Engineer: This site on an ester cyclase from Desulforhopalus sp. IMCC35007 is mostly β-strand, mixing greasy side chains with charged ones. How does an antibody Fv cover the former while satisfying the latter?

The target is MLCKKFAVQLRTAIPNISIVDIKFLTQDVNTIVWQRAFKGRHEGEMQGIPPSGKKVRWVDLVVTRFENGKIAEEWVVSGLMGELLLKVSRS

The starting Fv is VH: EVQLVESGGGVVQPGRSLRLSCAASGFTFRPSIDHWVRQAPGKGPEWVAVIFFNDFLIHSADSVKGRFTISRDNSFNTLYLQMNSLGPEDTAVYYCARQLVTAGGTLRSTYFQFWGQGTLVTVSS VL: QSVLTQPPSVSGAPGQRVTISCTGSSSDIDGDYSVHWYQQLPGRAPKLLIFDNNKRPSGVPDRFSGSKSGTSASLAITGLQTEDEAYYYCQSFNISEDRSVFGGGTKVTVL

Here is the predicted structure of the unmutated complex.
């Protein structure tokens, strides 16, 4: 489960964040591997990266494992920071 | 054999509340994307609400937003629709529907793979 | 108003081909959106007939086929049979309103 603190930071940095799509890659008995794509405008500082003012779009790769119908573990590899770094680099 | 069975429909007066249930059985992989879809007499279906696995996305139609709440137990065996402030425009057969998580599936290819038989909700004085 | 447009009715004799169109705005059908089709017999729940534009679930005869081009999708029924008399609905996802949308339905009459 993502921390509420991170979600607040993200919405502060990208206040118009929205979902572009969700894609399911594979699953087994209790585990789903999936992608979620987001977009928005980079309007605030995020983890040391100053705002670029530019449109950003990124994808997270997520692995969600369930036990007894509940999330037991969630692993997230996020493209957010790479996208932010790219957009603040020379333009 | 997979099965979805709705219950909780009935006749209620305007302004009242009703809670629908949907029992799911026979599914081997239980984490799923679940929906409520309704159909007014003589009309086509209307999507009402969706709940994604792990509750990542919970979303409802503008016509019911703020009044209806979709929820699900953590075993994926029972889906619920809490309906508040019911009006005559909410009179319909209410179906639960399930979409299995399938490789290659996307948000933009959301569809209703399995349907229950429906439960009738009638809002009249 | 993200309503997919379908003809209210189509008809054909047994053995003939009928087609049902499903047309929406660019936000309803155009681009990468998938179109799905449902058959509803009188007094019954809808049943998935075609998904992802042209795929048939197990148990659906191959005389049902789907296609999509631009903002328009089509369901074709070849070798029309009396049991095909039903209502048919298209459905897609509206990205701008983040919701599923249905067409108004088409009654197929077998003459």
């Amino acid at each position: 489960m993502l921390c509420k603190k991170f979600a607040v930071q993200l919405r502060t940095a990208i206040p118009n964040i929205s979902i572009v799509d969700i894609k399911f890659l594979t699953q087994d008995v209790n585990t789903i591997v999936w992608q979620r794509a987001f977009k928005g405008r980079h309007e605030g500082e995020m983890q040391g990266i100053p705002p670029s003012g530019k449109k950003v779009r990124w994808v997270d790769l997520v692995v969600t494992r369930f036990e007894n119908g509940k999330i037991a573990e969630e692993w997230v590899v996020s493209g957010l920071m790479g996208e932010l770094l790219l957009k603040v680099s020379r333009s | 054999e997979v099965q979805l069975v709705e219950s909780g429909g009935g006749v209620v007066q305007p302004g009242r509340s009703l809670r629908l249930s949907c029992a799911a059985s026979g599914f081997t992989f239980r984490p799923s994307i679940d929906h409520w879809v309704r159909q007014a007499p003589g009309k086509g279906p209307e999507w009402v609400a969706v709940i994604f696995f792990n509750d990542f996305l919970i979303h409802s139609a503008d016509s019911v937003k703020g009044r209806f709440t979709i929820s699900r137990d953590n075993s994926f065996n029972t889906l619920y629709l809490q309906m508040n402030s019911l009006g005559p425009e909410d009179t319909a057969v209410y179906y639960c529907a399930r979409q299995l998580v399938t490789a290659g599936g996307t948000l933009r290819s959301t569809y209703f793979q399995f349907w229950g038989q429906g439960t009738l909700v009638t809002v009249s004085s | 108003q993200s309503v997919l447009t379908q003809p209210p009715s189509v008809s054909g004799a047994p053995g003939q081909r009928v087609t049902i169109s499903c047309t929406g705005s660019s936000s309803d059908i155009d681009g990468d959106y998938s179109v799905h089709w449902y058959q509803q017999l009188p007094g019954r729940a809808p049943k998935l007939l075609i998904f992802d534009n042209n795929k048939r679930p197990s148990g659906v005869p191959d005389r049902f086929s789907g296609s999509k081009s631009g903002t328009s999708a089509s369901l074709a029924i070849t070798g029309l049979q009396t049991e095909d008399e039903a209502y048919y609905y298209c459905q897609s996802f509206n990205i701008s309103e983040d919701r599923s949308v249905f067409g108004g339905g088409t009654k197929v009459t077998v003459l």

Analyst: The structures and outcomes here are all computed predictions, not measurements. Numbering runs sequentially along each chain; antibody residues are marked heavy or light, and the rest are the target's.

Engineer: What about phenylalanine in place of heavy Ala103 and methionine in place of heavy Gly105, in CDR-H3?

Analyst: The alanine grazes Phe24 through Gln27; the glycine hydrogen-bonds to Phe24, backbone to backbone. The mutant ranks worse than the start. The ring meets Leu25 and Thr26 and methionine meets Phe24, but heavy Phe56 leaves Ile19 and Ile22, so the added bulk may disturb the fit elsewhere.

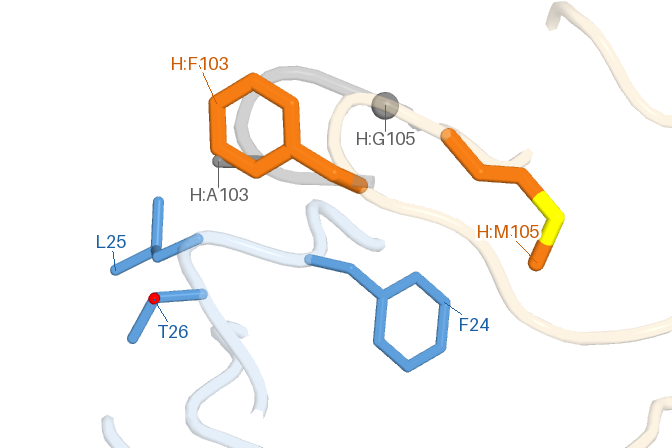
Heavy Ala103 to phenylalanine and Gly105 to methionine near Phe24, Leu25 and Thr26, with old side chains gray, new ones orange and target residues blue. Only one of the repeated predictions is pictured each time, with dashes for its possible hydrogen bonds; only those that persist from model to model count as bonds in the text.

Engineer: And valine in place of heavy Phe29, serine in place of heavy Asn54 and isoleucine in place of heavy Thr106?

Analyst: The phenylalanine brushes Val29, the asparagine touches Ile71 and hydrogen-bonds to Glu74, and the threonine rests on Lys23. The predicted effect is negative. Serine keeps the Glu74 bond, but the pose shifts, separating heavy Ile33 from Phe24 and heavy Phe56 from Ile19 and Ile22, which may outweigh the new contacts.

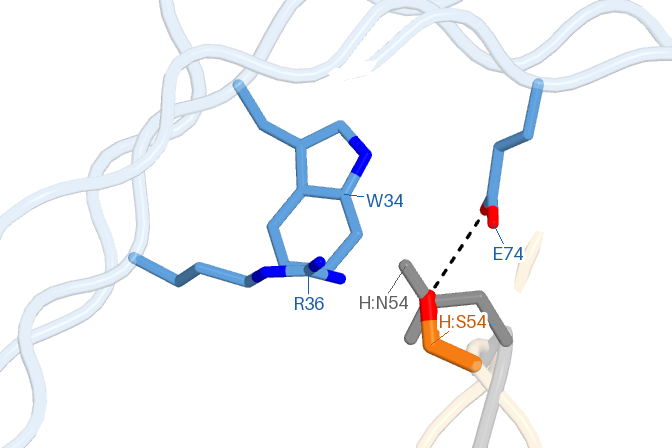
Heavy Asn54 to serine near Trp34, Arg36 and Glu74, with the old binder laid onto the new pose.

Engineer: Aspartate in place of heavy Phe56, isoleucine in place of heavy Val101 and lysine in place of heavy Arg108?

Analyst: That CDR-H2 ring covers Ile19, Ile22, Trp34, Arg36 and Phe38. The valine contacts Phe24 and Ile32, its backbone bonding to Gln27; the arginine lies against Asp21. This is predicted to bind more weakly. Isoleucine and lysine keep those partners, but aspartate holds nothing, so the uncovered hydrophobic patch is the likely cost.

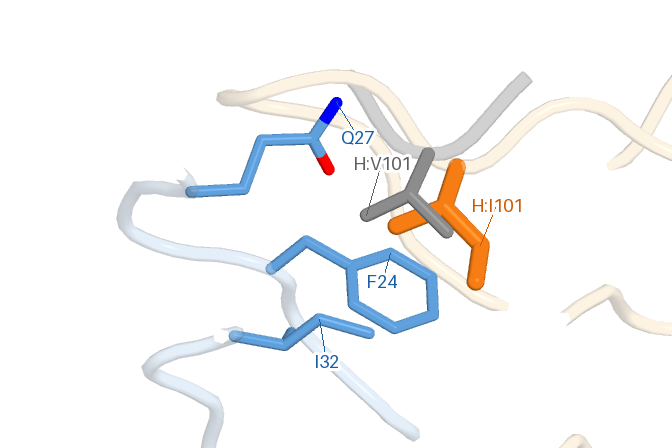
Heavy Val101 to isoleucine beside Phe24, Gln27 and Ile32.

Engineer: Glutamine in place of heavy Phe29, with methionine in place of heavy Val101?

Analyst: The ring skims Val29, and the valine sits against Phe24 and Ile32. The pair is expected to hurt. Glutamine bonds to the Gly69 backbone and methionine retains valine's partners, so the contacts offer no explanation.

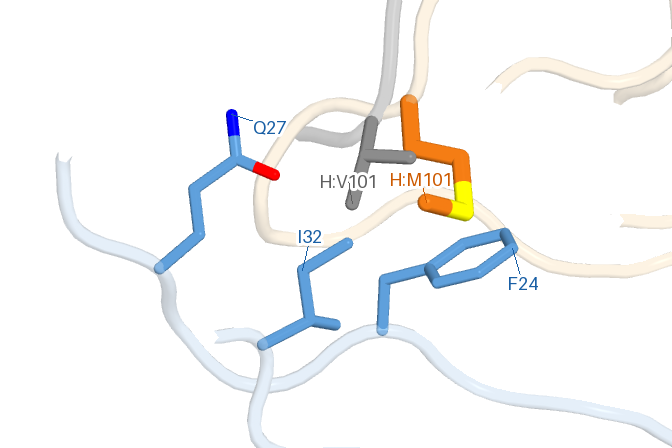
Heavy Val101 to methionine beside Phe24, Gln27 and Ile32.

Engineer: Aspartate in place of heavy Gly104 and glutamate in place of heavy Thr106?

Analyst: The glycine pairs with Phe24's backbone, and the threonine touches Lys23. This ranks far worse, with no reliable pose. Acids near Asp21 could be repelled, or the loop may need glycine's flexibility.

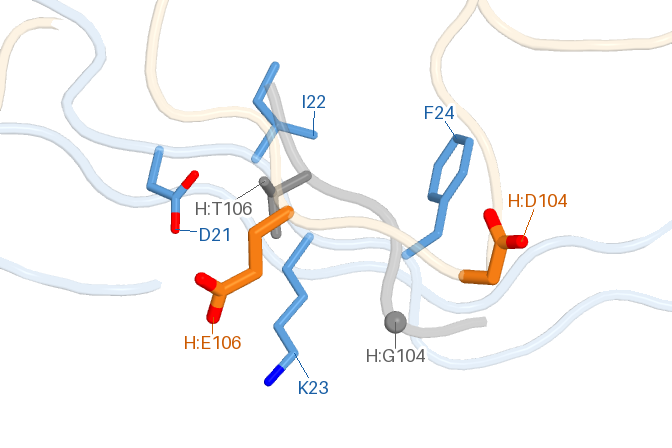
Heavy Gly104 to aspartate and Thr106 to glutamate along Asp21 through Phe24.

Engineer: Asparagine in place of heavy Phe53, glutamine in place of heavy Phe56 and tyrosine in place of heavy Arg108?

Analyst: The first ring contacts Phe24, Ile32, Trp34 and Phe66, the second covers the patch around Phe38, and the arginine meets Asp21. The predicted effect is strongly negative, and the placement becomes uncertain. Polar amides probably cannot replace so much hydrophobic packing, though tyrosine may contribute.

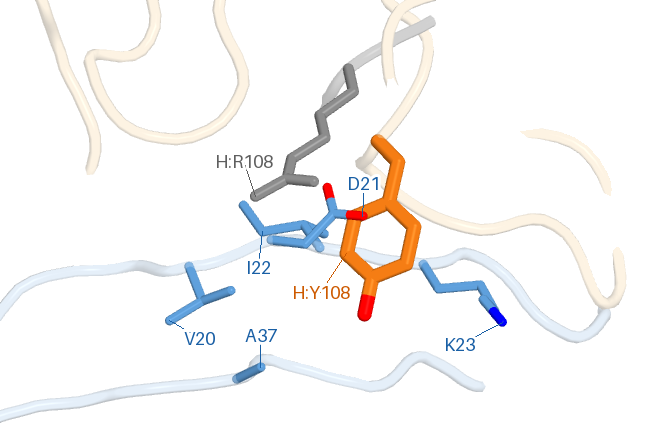
Heavy Arg108 to tyrosine near Val20 through Lys23, with the mutant laid onto the earlier pose.

Engineer: Lysine in place of heavy Gly105, aspartate in place of light Asn94 and leucine in place of light Asp98?

Analyst: The glycine bonds to Phe24; neither CDR-L3 residue has a lasting contact. The mutant is predicted to bind better and becomes the current lead. Lysine keeps the backbone bond and the new aspartate stays free, while leucine reaches Ile19 and heavy Arg108 gains a salt bridge to Asp21. Trading an acid for a hydrophobe there plausibly helps, though no mutation is isolated.

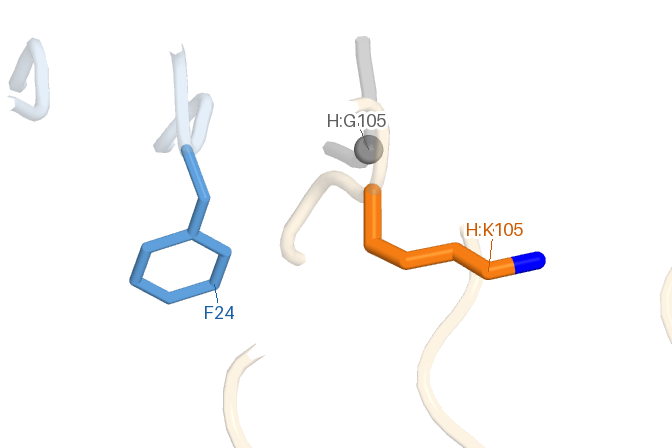
Heavy Gly105 to lysine beside Phe24.

Engineer: From that lead, phenylalanine in place of heavy Leu57 and asparagine in place of light Leu98?

Analyst: Both leucines contact Ile19. The combination ranks worse. Phenylalanine maintains contact, but asparagine hardly reaches, and heavy Arg108 loses hydrogen bonds to Val20 and Asp21. Ile19 may prefer a nonpolar neighbour.

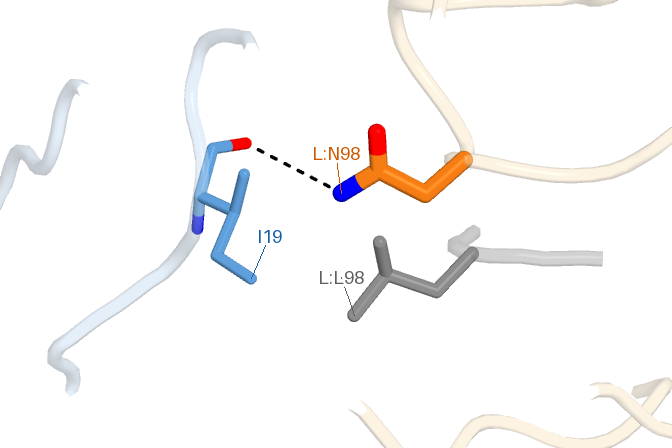
Light Leu98 to asparagine beside Ile19.

Engineer: Leucine in place of heavy Thr110 and valine in place of light Ile95?

Analyst: The threonine has no stable partner; the isoleucine grazes Ile19, Val20 and Asp21. The ranking is essentially unchanged, so the lead stays. Both replacements remain peripheral, which probably explains it.

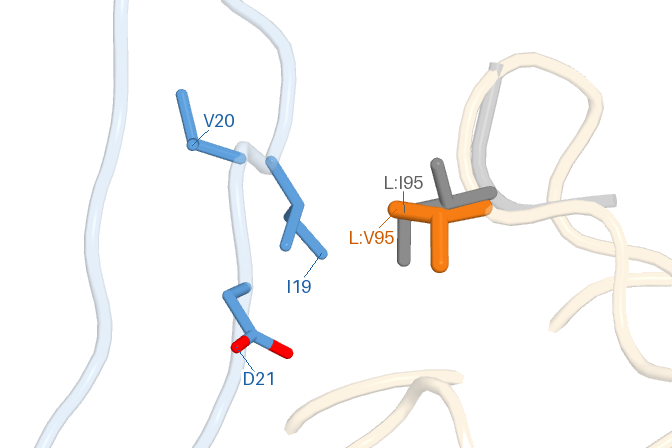
Light Ile95 to valine near Ile19, Val20 and Asp21.

Engineer: Threonine in place of heavy Phe29 and phenylalanine in place of heavy Gly104?

Analyst: In the current lead, that CDR-H1 ring contacts Phe66 and Gly69, and the glycine bonds to Phe24. Binding is predicted to be weaker. The backbone bond survives, but threonine only brushes Val29 and Gly69. Lost packing or a strained loop could be responsible.

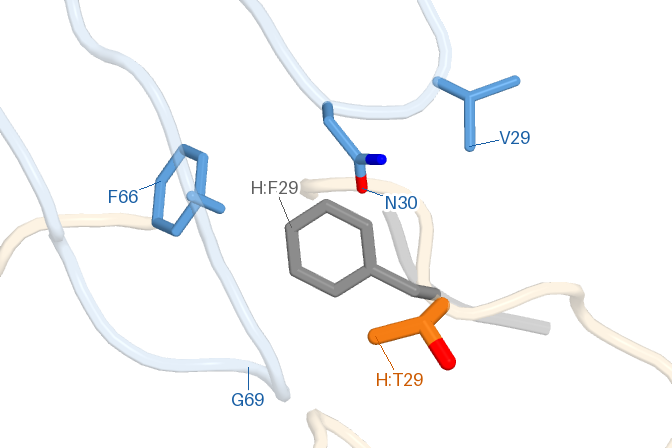
Heavy Phe29 to threonine near Val29, Asn30, Phe66 and Gly69.

Engineer: Tyrosine in place of heavy Phe56, and lysine in place of both heavy Arg108 and light Leu98?

Analyst: The ring covers Ile22, Trp34, Arg36 and Phe38, the arginine engages Val20 and Asp21, and the leucine touches Ile19. These mutations are expected to hurt. The light lysine still reaches Ile19, but the heavy one disengages, tyrosine moves to Ala7, and heavy Asn54 loses Glu74. The patch may accommodate a hydroxyl poorly, and the lost salt bridge probably matters too.

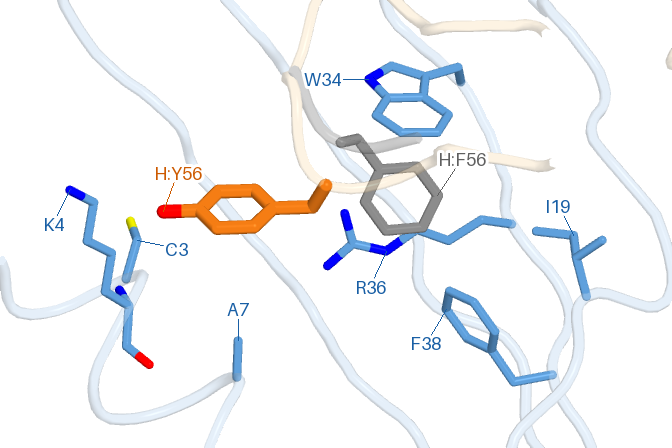
Heavy Phe56 to tyrosine among Ala7, Ile19, Trp34, Arg36 and Phe38.

Engineer: Glycine in place of both heavy Asp55 and heavy Lys105?

Analyst: The aspartate has no steady partner, and the lysine bonds to Phe24 through its backbone. This ranks better and becomes the current lead. With contacts unchanged, I can only suggest that glycine eases the CDR-H2 turn or removes an unhelpful charge.

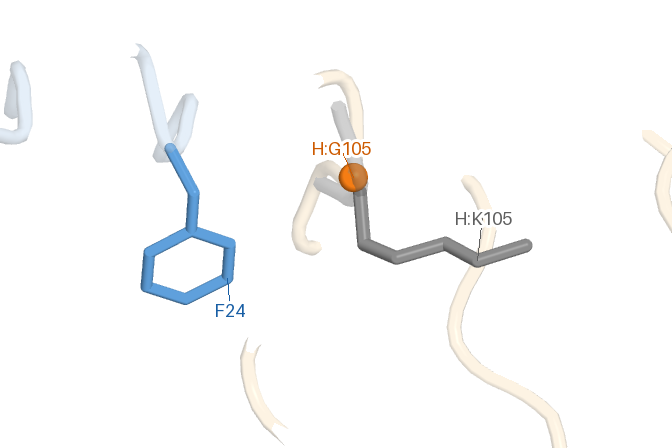
Heavy Lys105 to glycine beside Phe24.

Engineer: Tyrosine in place of heavy Phe52 and tryptophan in place of heavy Phe53?

Analyst: The former contacts Ile22 and Phe24, the latter Phe24, Ile32, Trp34 and Phe66. The mutant is predicted to bind far worse. Tryptophan keeps those partners, but tyrosine loses Ile22 and only skims Phe24. Larger, more polar rings may fit badly here.

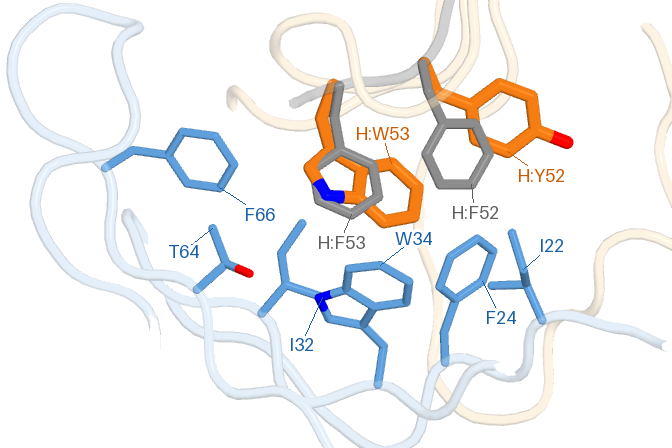
Heavy Phe52 to tyrosine and Phe53 to tryptophan against Ile22, Phe24, Ile32, Trp34 and Phe66.

Engineer: Lysine in place of heavy Gly105, asparagine in place of light Tyr33 and leucine in place of light Glu97?

Analyst: Only the glycine holds the target, at Phe24. The predicted effect is neutral, and the lead stands. That bond persists and the light positions stay unengaged. Lysine seems tolerated, hinting that heavy Gly55 drove the preceding gain.

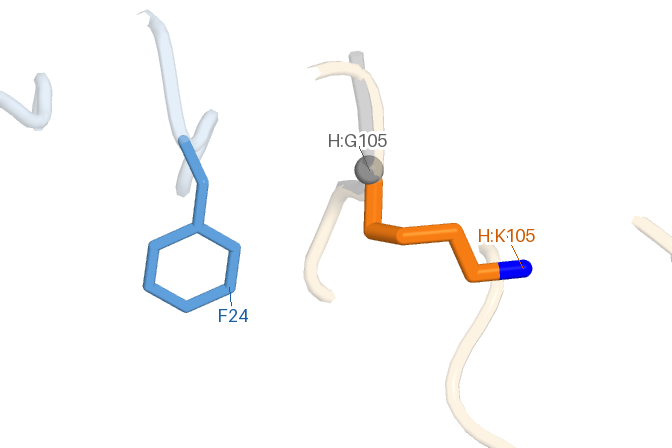
Heavy Gly105 to lysine next to Phe24.

Engineer: Leucine in place of both heavy Phe29 and heavy Gly105, with threonine in place of heavy Val101?

Analyst: The ring now grazes Val29, the glycine bonds to Phe24, and the valine contacts Phe24 and Ile32. It ranks worse. Heavy Leu29 stays marginal and heavy Leu105 adds packing against Phe24. Threonine bonds to Gln27 but loses Ile32, perhaps being too polar for that spot.

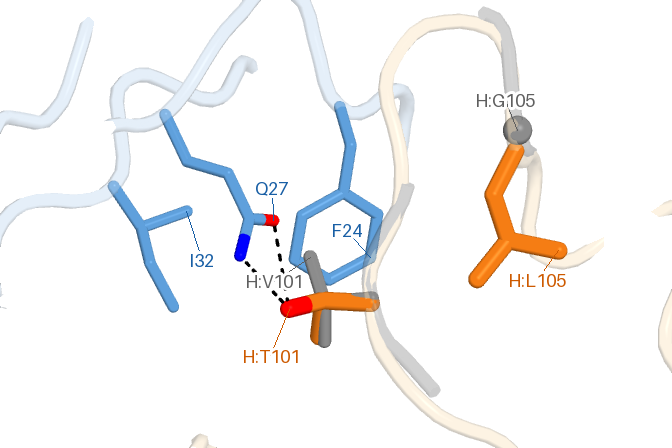
Heavy Val101 to threonine and Gly105 to leucine near Phe24, Gln27 and Ile32.

Engineer: Leucine in place of both heavy Pro31 and heavy Gly105, with valine in place of heavy Thr106?

Analyst: The proline contacts Ile32 and Phe66, the glycine Phe24, and the threonine Lys23. This is expected to hurt greatly. Those contacts persist, but heavy Phe52 loses Phe24 and heavy Asn54 its Glu74 bond. Losing proline's rigidity or crowding Phe24 might displace CDR-H2.

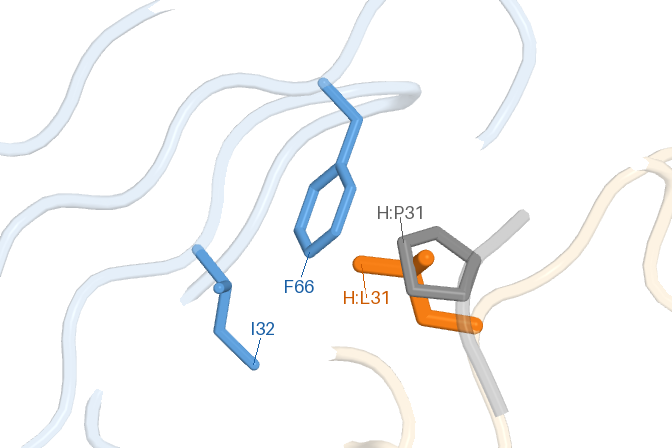
Heavy Pro31 to leucine beside Ile32 and Phe66.

Engineer: Which design comes out best?

Analyst: The one carrying heavy Gly55, light Asp94 and light Leu98, with heavy Gly105 restored. It ranks far better than the start, with a confidently modelled interface.

Its sequence is VH: EVQLVESGGGVVQPGRSLRLSCAASGFTFRPSIDHWVRQAPGKGPEWVAVIFFNGFLIHSADSVKGRFTISRDNSFNTLYLQMNSLGPEDTAVYYCARQLVTAGGTLRSTYFQFWGQGTLVTVSS VL: QSVLTQPPSVSGAPGQRVTISCTGSSSDIDGDYSVHWYQQLPGRAPKLLIFDNNKRPSGVPDRFSGSKSGTSASLAITGLQTEDEAYYYCQSFDISELRSVFGGGTKVTVL

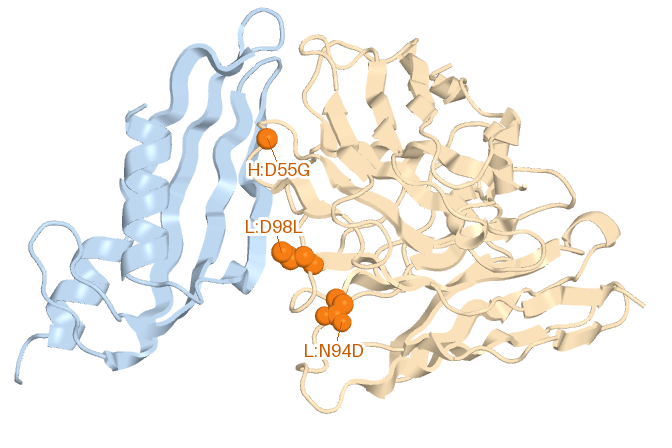
The whole final complex, with the target pale blue, the binder pale orange and side chains differing from the start as orange spheres.

Engineer: So what does this target want?

Analyst: The predictions favor phenylalanines at heavy 52, 53 and 56 over the hydrophobic face, flanked by heavy Pro31 and Val101. They favor CDR-H3 backbone pairing along Ile22 and Phe24, with glycine at heavy 104 and glycine or lysine at 105. Heavy Arg108 suits Asp21, heavy Asn54 suits Glu74, light Leu98 suits Ile19, and glycine appears useful at heavy 55. Since the mutations come in groups, the cautions are tentative: avoid polar or enlarged replacements for those rings, acids at heavy 104 and 106, and bulky hydrophobes at heavy 103 through 105.